Scientist: The target is phosphinothricin acetyltransferase from Salinisphaera: MTSVSPPERATTTIRRVRPTDGPALSAIYAPFVTDSAISFEYEAPDGDTMAQRALVIDATHAWLVAECNGQCLGYAYAGEFRSREAYRGTVEVSVYLHQAARGRSLGARLYHALFAILADQGRRMAIAVVTVPNPVSVRFHEQLGFRRIGVIEAAGYKFGRAHDVAYYQREIGQDGRDCS

The starting minibinder is: SRREEIEKLRKDLKILAKLLVKAIKRYKKERKKNGDSPETEKYRKEVKVLYRVFRKLYEKYREELAR

The two are predicted to dock like this:
């Protein structure tokens, strides 16, 4: 029987971001920037940059952190999809997990908490953007009720080559979904 | 009301966030072009002032959310 870490089951909490989370957010995000095309950023942001970014997003939408025994295990956030006011009900969502805590359950817990907040804000549609191929991320989003809108071929360039990006959508707060 | 106060804070934070993002972009552009020049230091200080104001209001917003 494979054991699950007792602290994760007993003490993992999901909360809104704090200004002091910046170093932990930076540490989680950096490998996705430096070691993959999952993020199209070229330079990994430092802790101060991540804190500023996170607080701006949390003030207008939401940024959540999963924490166990003082360690940030992952985060999820929603941001502006497009700037025109007509788009205010549509948000773009992202999730990143610490390597030691990766698994569908923690990511799902973060998104479920995020969707509850977004529903209370009156948001109607979530967009997820996934660099493909990435079968783990694709399966994760599909299992959470996202459906593929399409693929933009050669959407971005990194590491000297083009990368395709798949867009996914999921309704927020429809038919009693995402109630807190 | 509490709901009206939260909405007013959210509106004010949206305005400050736009100003802060603009200030950060200006600082990073100058730093990339001219390094640690006097103009870069001026913009760094502007970011610090705006972030302090933004963070103070943000903490008030979070207190109201928690009530």
């Amino acid at each position: 029987m494979t054991s699950v870490s007792p602290p994760e089951r007993a003490t993992t909490t999901i909360r809104r971001v704090r200004p002091t989370d910046g170093p932990a957010l930076s540490a989680i995000y950096a490998p996705f920037v430096t070691d993959s095309a999952i993020s199209f950023e070229y330079e990994a942001p430092d802790g101060d940059t991540m804190a500023q970014r996170a607080l701006v997003i949390d003030a207008t939408h939401a940024w959540l952190v999963a924490e166990c025994n003082g360690q940030c295990l992952g985060y999820a956030y929603a941001g502006e999809f497009r700037s025109r006011e007509a788009y205010r009900g549509t948000v773009e969502v992202s999730v990143y997990l610490h390597q030691a805590a990766r698994g569908r359950s923690l990511g799902a817990r973060l998104y479920h908490a995020l969707f509850a907040i977004l529903a209370d804000q009156g948001r109607r549609m979530a967009i997820a953007v996934v660099t493909v191929p990435n079968p783990v991320s694709v399966r994760f989003h599909e299992q959470l009720g996202f459906r593929r809108i399409g693929v933009i071929e050669a959407a971005g360039y990194k590491f000297g080559r083009a990368h395709d990006v798949a867009y996914y959508q999921r309704e927020i707060g429809q038919d009693g979904r995402d109630c807190s | 009301s509490r709901r009206e106060e939260i909405e007013k804070l959210r509106k004010d934070l949206k305005i400050l966030a736009k100003l802060l993002v603009k200030a950060i972009k200006r600082y990073k552009k100058e730093r990339k072009k001219n390094g640690d020049s006097p103009e870069t230091e001026k913009y760094r200080k502007e970011v610090k002032v705006l972030y302090r104001v933004f963070r103070k209001l943000y903490e008030k917003y979070r207190e109201e959310l928690a009530r």

Colleague: All structures and binding changes here are computed predictions, not observations.

Scientist: What do Arg10Asp and Tyr58Arg do to the binder?

Colleague: Predicted affinity falls sharply, and the binder docks differently. On its second helix, Tyr58 lay against the target's Leu55, Asp58 and Ala59, hydrogen bonding to Asp58 and the Val17 backbone. Arginine merely grazes target Glu80, while first-helix position 10 trades a faint touch on target Ala59 for one on Thr49. Losing the well-seated ring may explain much of this.

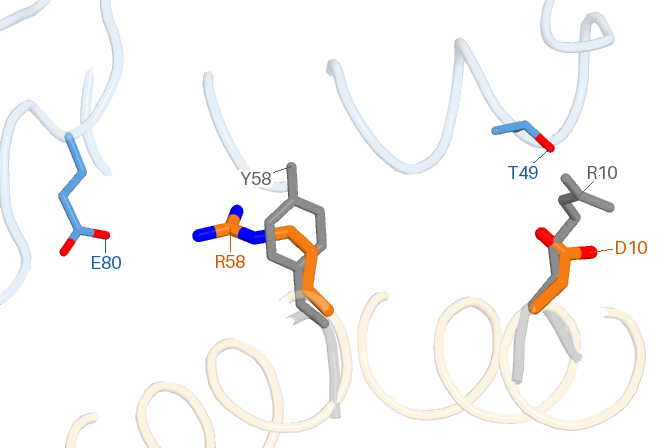
Tyr58Arg and Arg10Asp with target Thr49 and Glu80, the old binder overlaid on the new pose (old side chains gray, new orange, target blue). Dashes in these pictures mark polar contacts in a single prediction; some don't hold up in repeat predictions, and the text doesn't count them.

Scientist: And Tyr51Phe with Arg62Leu?

Colleague: Computed binding goes far down. On the second helix, Phe51 keeps tyrosine's contacts with target Gln52 and Leu55. Arg62, however, rested on target Arg16, hydrogen bonded to the Val17 backbone and formed a salt bridge with Asp58. Leucine only leans on target Arg18, so the missing polar bonds are the likelier cause.

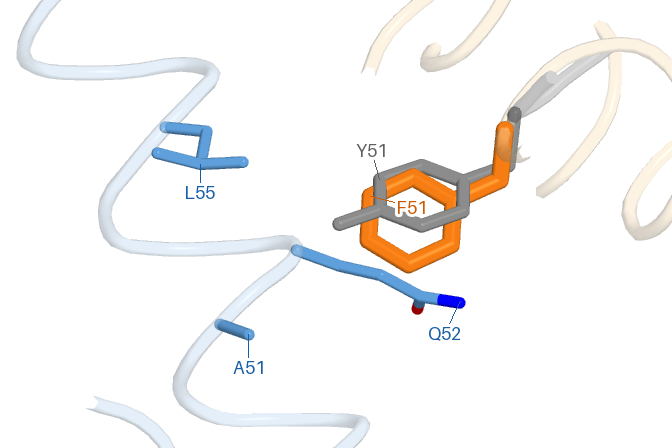
Tyr51Phe with target Ala51, Gln52 and Leu55.

Scientist: What about Leu13Asn and Ile24Asn in the first helix?

Colleague: Predicted affinity rises, making this the running best. Asn13 still sits against target Ala59 and adds a hydrogen bond to its backbone. Asn24 hydrogen bonds to target Gln52, which isoleucine hardly reached. Both amides supply bonds that hydrocarbons cannot, though their shares of the gain are unknown. The binder's Arg10 also settles against target Thr60 and Gln121.

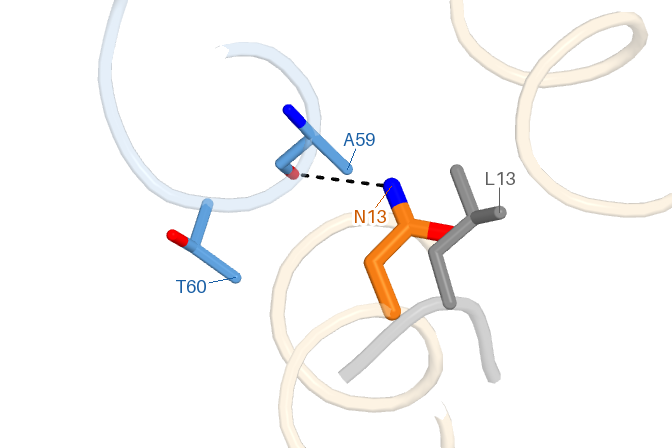
Leu13Asn with target Ala59 and Thr60.

Scientist: From that design, what happens with Arg3Leu and Arg62Glu?

Colleague: It is less likely to bind, by the model, and takes another pose. Arg3 had a salt bridge and a backbone hydrogen bond with target Asp120. Neither new residue holds a steady contact, and Glu62 would plausibly be repelled by target Asp58.

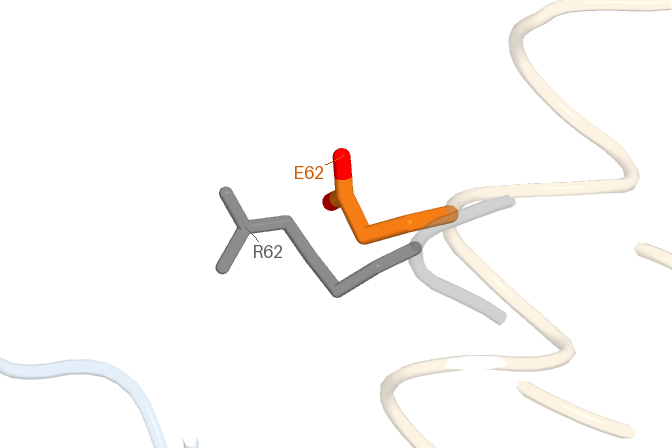
Arg62Glu, with the old binder overlaid on the new pose.

Scientist: How about Arg3Glu with Tyr58Arg?

Colleague: A predicted loss, with a different pose. Glu3 pairs with target Arg88 instead of Asp120. The binder's Arg58 makes a salt bridge to target Asp58, but gives up Leu55 and Ala59 and approaches the like-charged Arg16. Charge pairing here seems a poor substitute for the ring's packing.

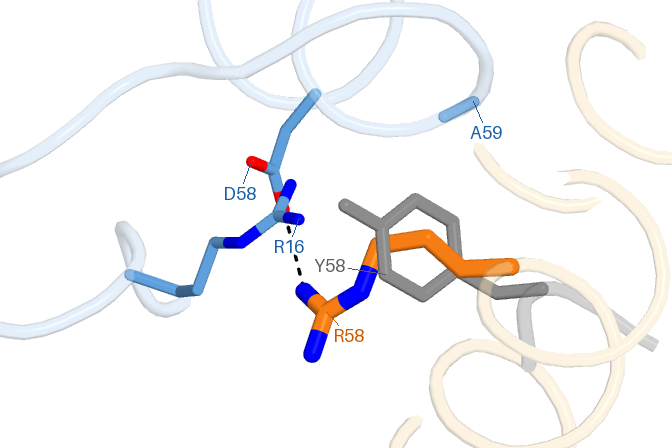
Tyr58Arg with target Arg16, Asp58 and Ala59, the old binder overlaid on the new pose.

Scientist: And Tyr51Phe with Arg55Glu?

Colleague: Computed binding goes down. Phe51 retains the contact with target Gln52. The binder's Arg55 lay across target Pro19 and Leu55, and the shorter glutamate holds neither, suggesting that arginine's long chain serves as a packing surface.

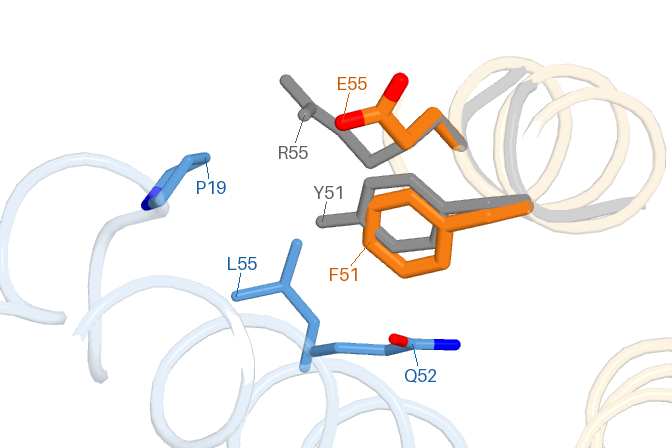
Tyr51Phe and Arg55Glu with target Pro19, Gln52 and Leu55.

Scientist: What do Arg10Gln and Asn24Leu give?

Colleague: A large predicted loss. Arg10 rested on target Thr60 and Gln121, despite the positive Arg123 nearby, whereas glutamine only brushes them. Leu24 cannot make asparagine's hydrogen bond to target Gln52. Either loss could matter.

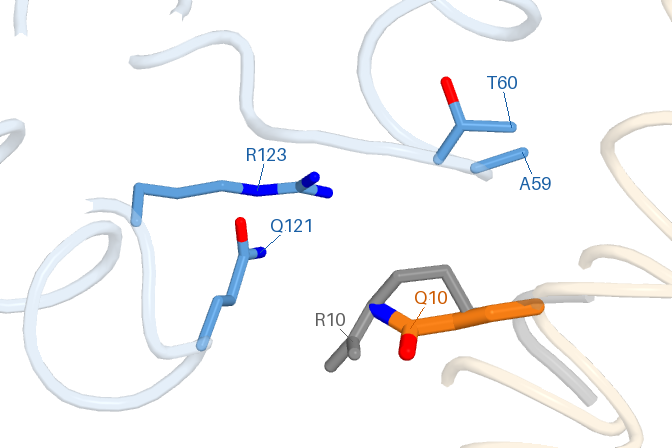
Arg10Gln with target Ala59, Thr60, Gln121 and Arg123.

Scientist: Suppose we take Asn24Gln and Arg62Thr.

Colleague: Predicted affinity falls steeply, and the pose shifts. Gln24 preserves the hydrogen bond to target Gln52, but Thr62 loses all of arginine's contacts, probably being too short and uncharged. The binder's Arg10 also leaves target Thr60 and Gln121.

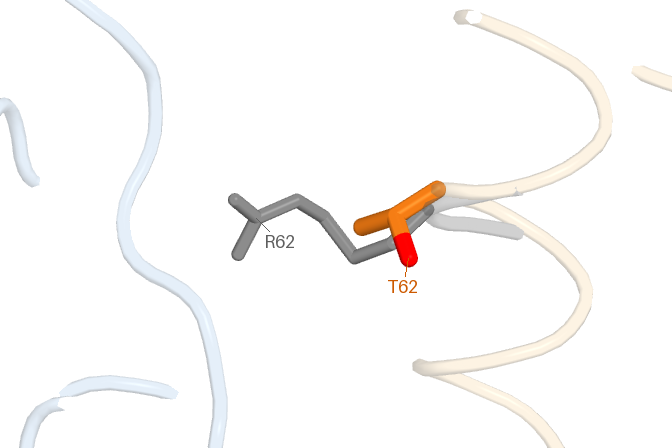
Arg62Thr, with the old binder overlaid on the new pose.

Scientist: What about Ala17Ile and Lys28Gln in the first helix?

Colleague: The design is much less likely to bind, by the model. The old residues only skimmed target Val56 and Thr49. In a new pose, Ile17 meets target Leu55 and Gln28 meets Gln121. Added bulk at 17 may disturb the docking, but these contacts don't explain so large a drop.

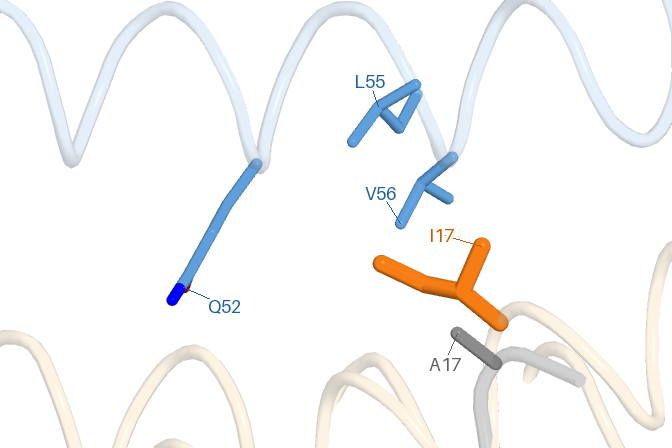
Ala17Ile with target Gln52, Leu55 and Val56, the old binder overlaid on the new pose.

Scientist: And Arg3Met with Tyr61His?

Colleague: Computed binding goes down. Methionine cannot form the salt bridge to target Asp120, and the smaller histidine loses the contact that Tyr61, on the second helix, made with target Ala59. The binder's Arg10 loses its contacts too, so the cause may be shared.

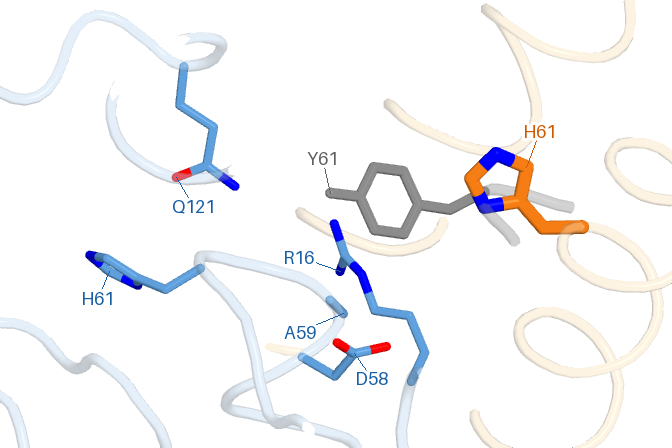
Tyr61His with target Arg16, Asp58, Ala59, His61 and Gln121.

Scientist: How do Arg3Thr and Ala17Lys fare?

Colleague: Predicted affinity is essentially unchanged, and the running best stays. The pose differs, and neither new residue keeps a steady contact. The contacts don't explain this tolerance, but it suggests that the bridge to target Asp120 is dispensable in some poses, and that a larger residue at 17 isn't always costly.

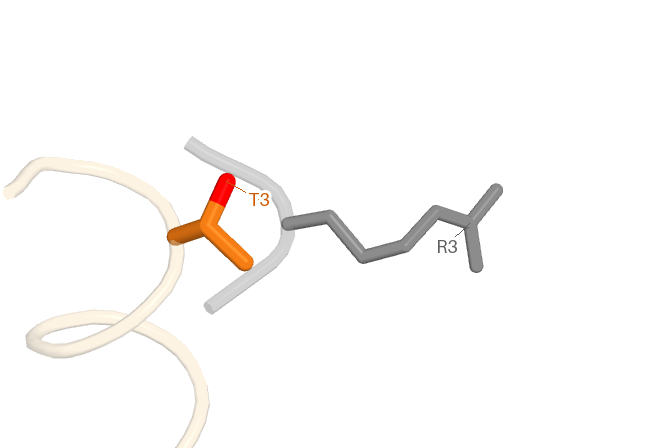
Arg3Thr, with the old binder overlaid on the new pose.

Scientist: What about Lys14Arg and Leu20Phe in the first helix?

Colleague: A predicted gain, and this becomes the running best. Arg14 stays against target Thr60, moves its salt bridge from Glu85 to Glu80 and hydrogen bonds to the Ser83 backbone, as suits its multiple donors. Phe20 covers target Val56 as well as Gln52, which leucine already touched. The binder's Lys18 also pairs with target Glu80, and its Val21 meets target Val56. Either change, or both, may be responsible.

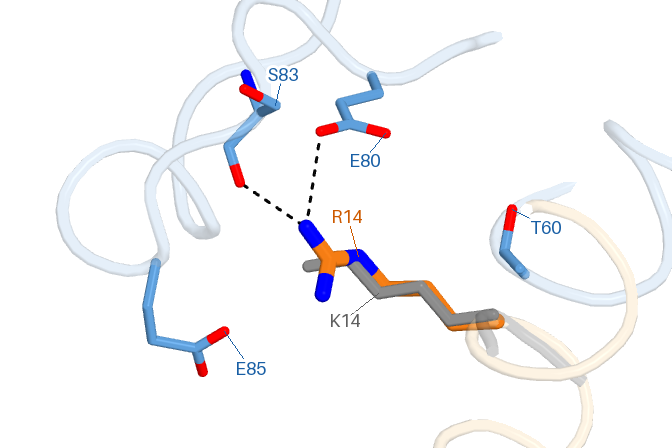
Lys14Arg with target Thr60, Glu80, Ser83 and Glu85.

Scientist: Building on that, what do Tyr51Phe and Tyr61Phe do?

Colleague: Predicted affinity falls. The rings still touch target Gln52 and Ala59 respectively, though the binder's Val21 leaves target Val56. Neither hydroxyl had a hydrogen bond to the target, so the reason is unclear.

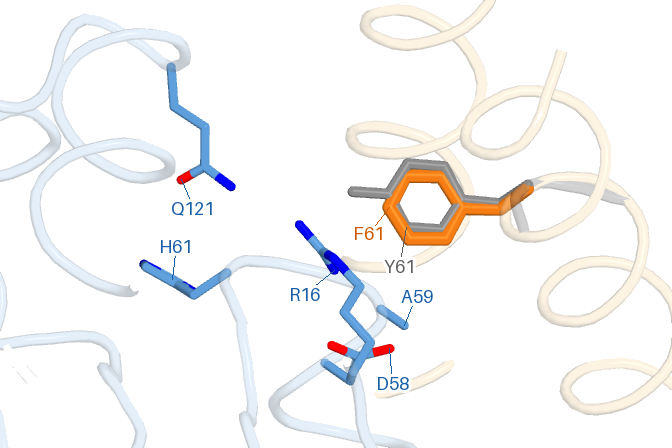
Tyr61Phe with target Arg16, Asp58, Ala59, His61 and Gln121.

Scientist: And Arg44Lys with Tyr58His?

Colleague: Computed binding drops a long way. Second-helix position 44 has no steady target contact with either residue. His58 keeps the hydrogen bond to target Asp58 and touches Ala59, but no longer lies against Leu55 or Asp58. The binder's Lys18 also loses target Glu80. Tyrosine's broad packing appears to matter beyond its hydrogen bond.

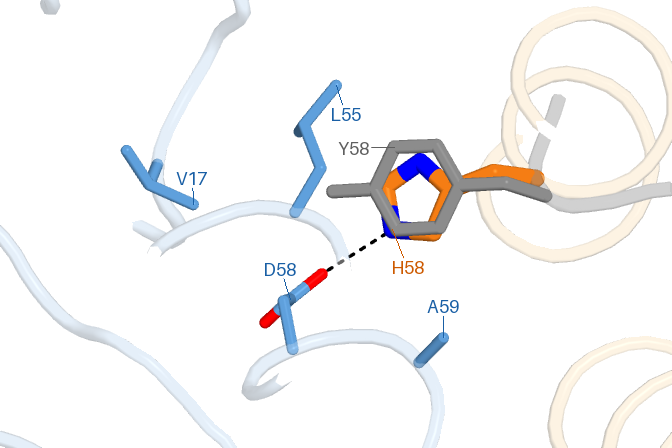
Tyr58His with target Val17, Leu55, Asp58 and Ala59.

Scientist: What happens with Arg3Lys and Arg10Asp?

Colleague: The model makes it far less likely to bind. Lys3 keeps the charge but not the bonds to target Asp120. Asp10 only grazes target Ala59, giving up Thr60 and Gln121. The binder's Asn13 and Arg14 lose target Ala59 and Glu80 respectively, so arginine's reach at 10 may help seat the first helix.

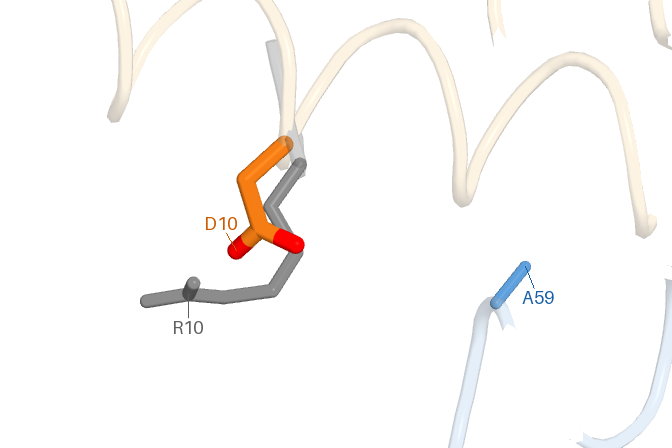
Arg10Asp with target Ala59, the old binder overlaid on the new pose.

Scientist: Which design is best overall?

Colleague: The one carrying Leu13Asn, Ile24Asn, Lys14Arg and Leu20Phe, with a confidently modelled interface and predicted affinity far above the start: SRREEIEKLRKDNRILAKLFVKANKRYKKERKKNGDSPETEKYRKEVKVLYRVFRKLYEKYREELAR

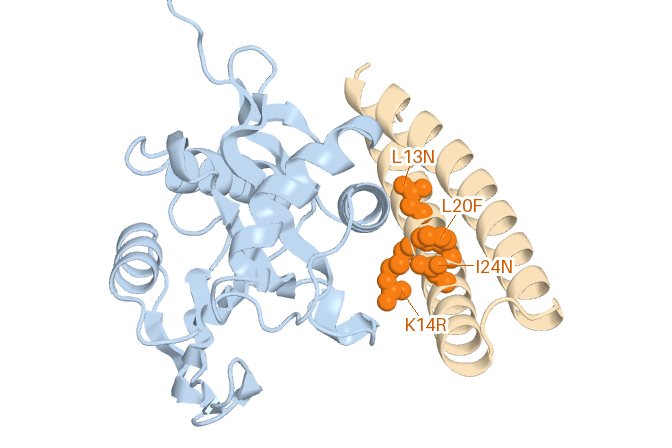
The final complex, with the target pale blue, the binder pale orange and the changed side chains as orange spheres.

Scientist: So what does this target want from a binder?

Colleague: The predictions favor covering its helical patch of Gln52, Leu55, Val56 and Ala59 with aromatic rings, at binder positions 20, 51, 54, 58 and 61. Tyrosine suits 58 especially, since it both packs and hydrogen bonds to target Asp58.

Around that patch, they favor long arginines on the binder: Arg62 for target Asp58 and the Val17 backbone, Arg14 for target Glu80 and Ser83, Arg10 against target Thr60 and Gln121, and Arg55 across target Pro19. Asn13 suits the target's Ala59 backbone. Asn24 is less certain, as its bond to target Gln52 isn't evident in the final complex, and Arg3 appears replaceable in some poses.

They disfavor replacing the binder's Tyr58, shortening its Arg10, Arg55 or Arg62, or putting acids at those positions. Every change came paired with another, so each single-position preference remains an inference.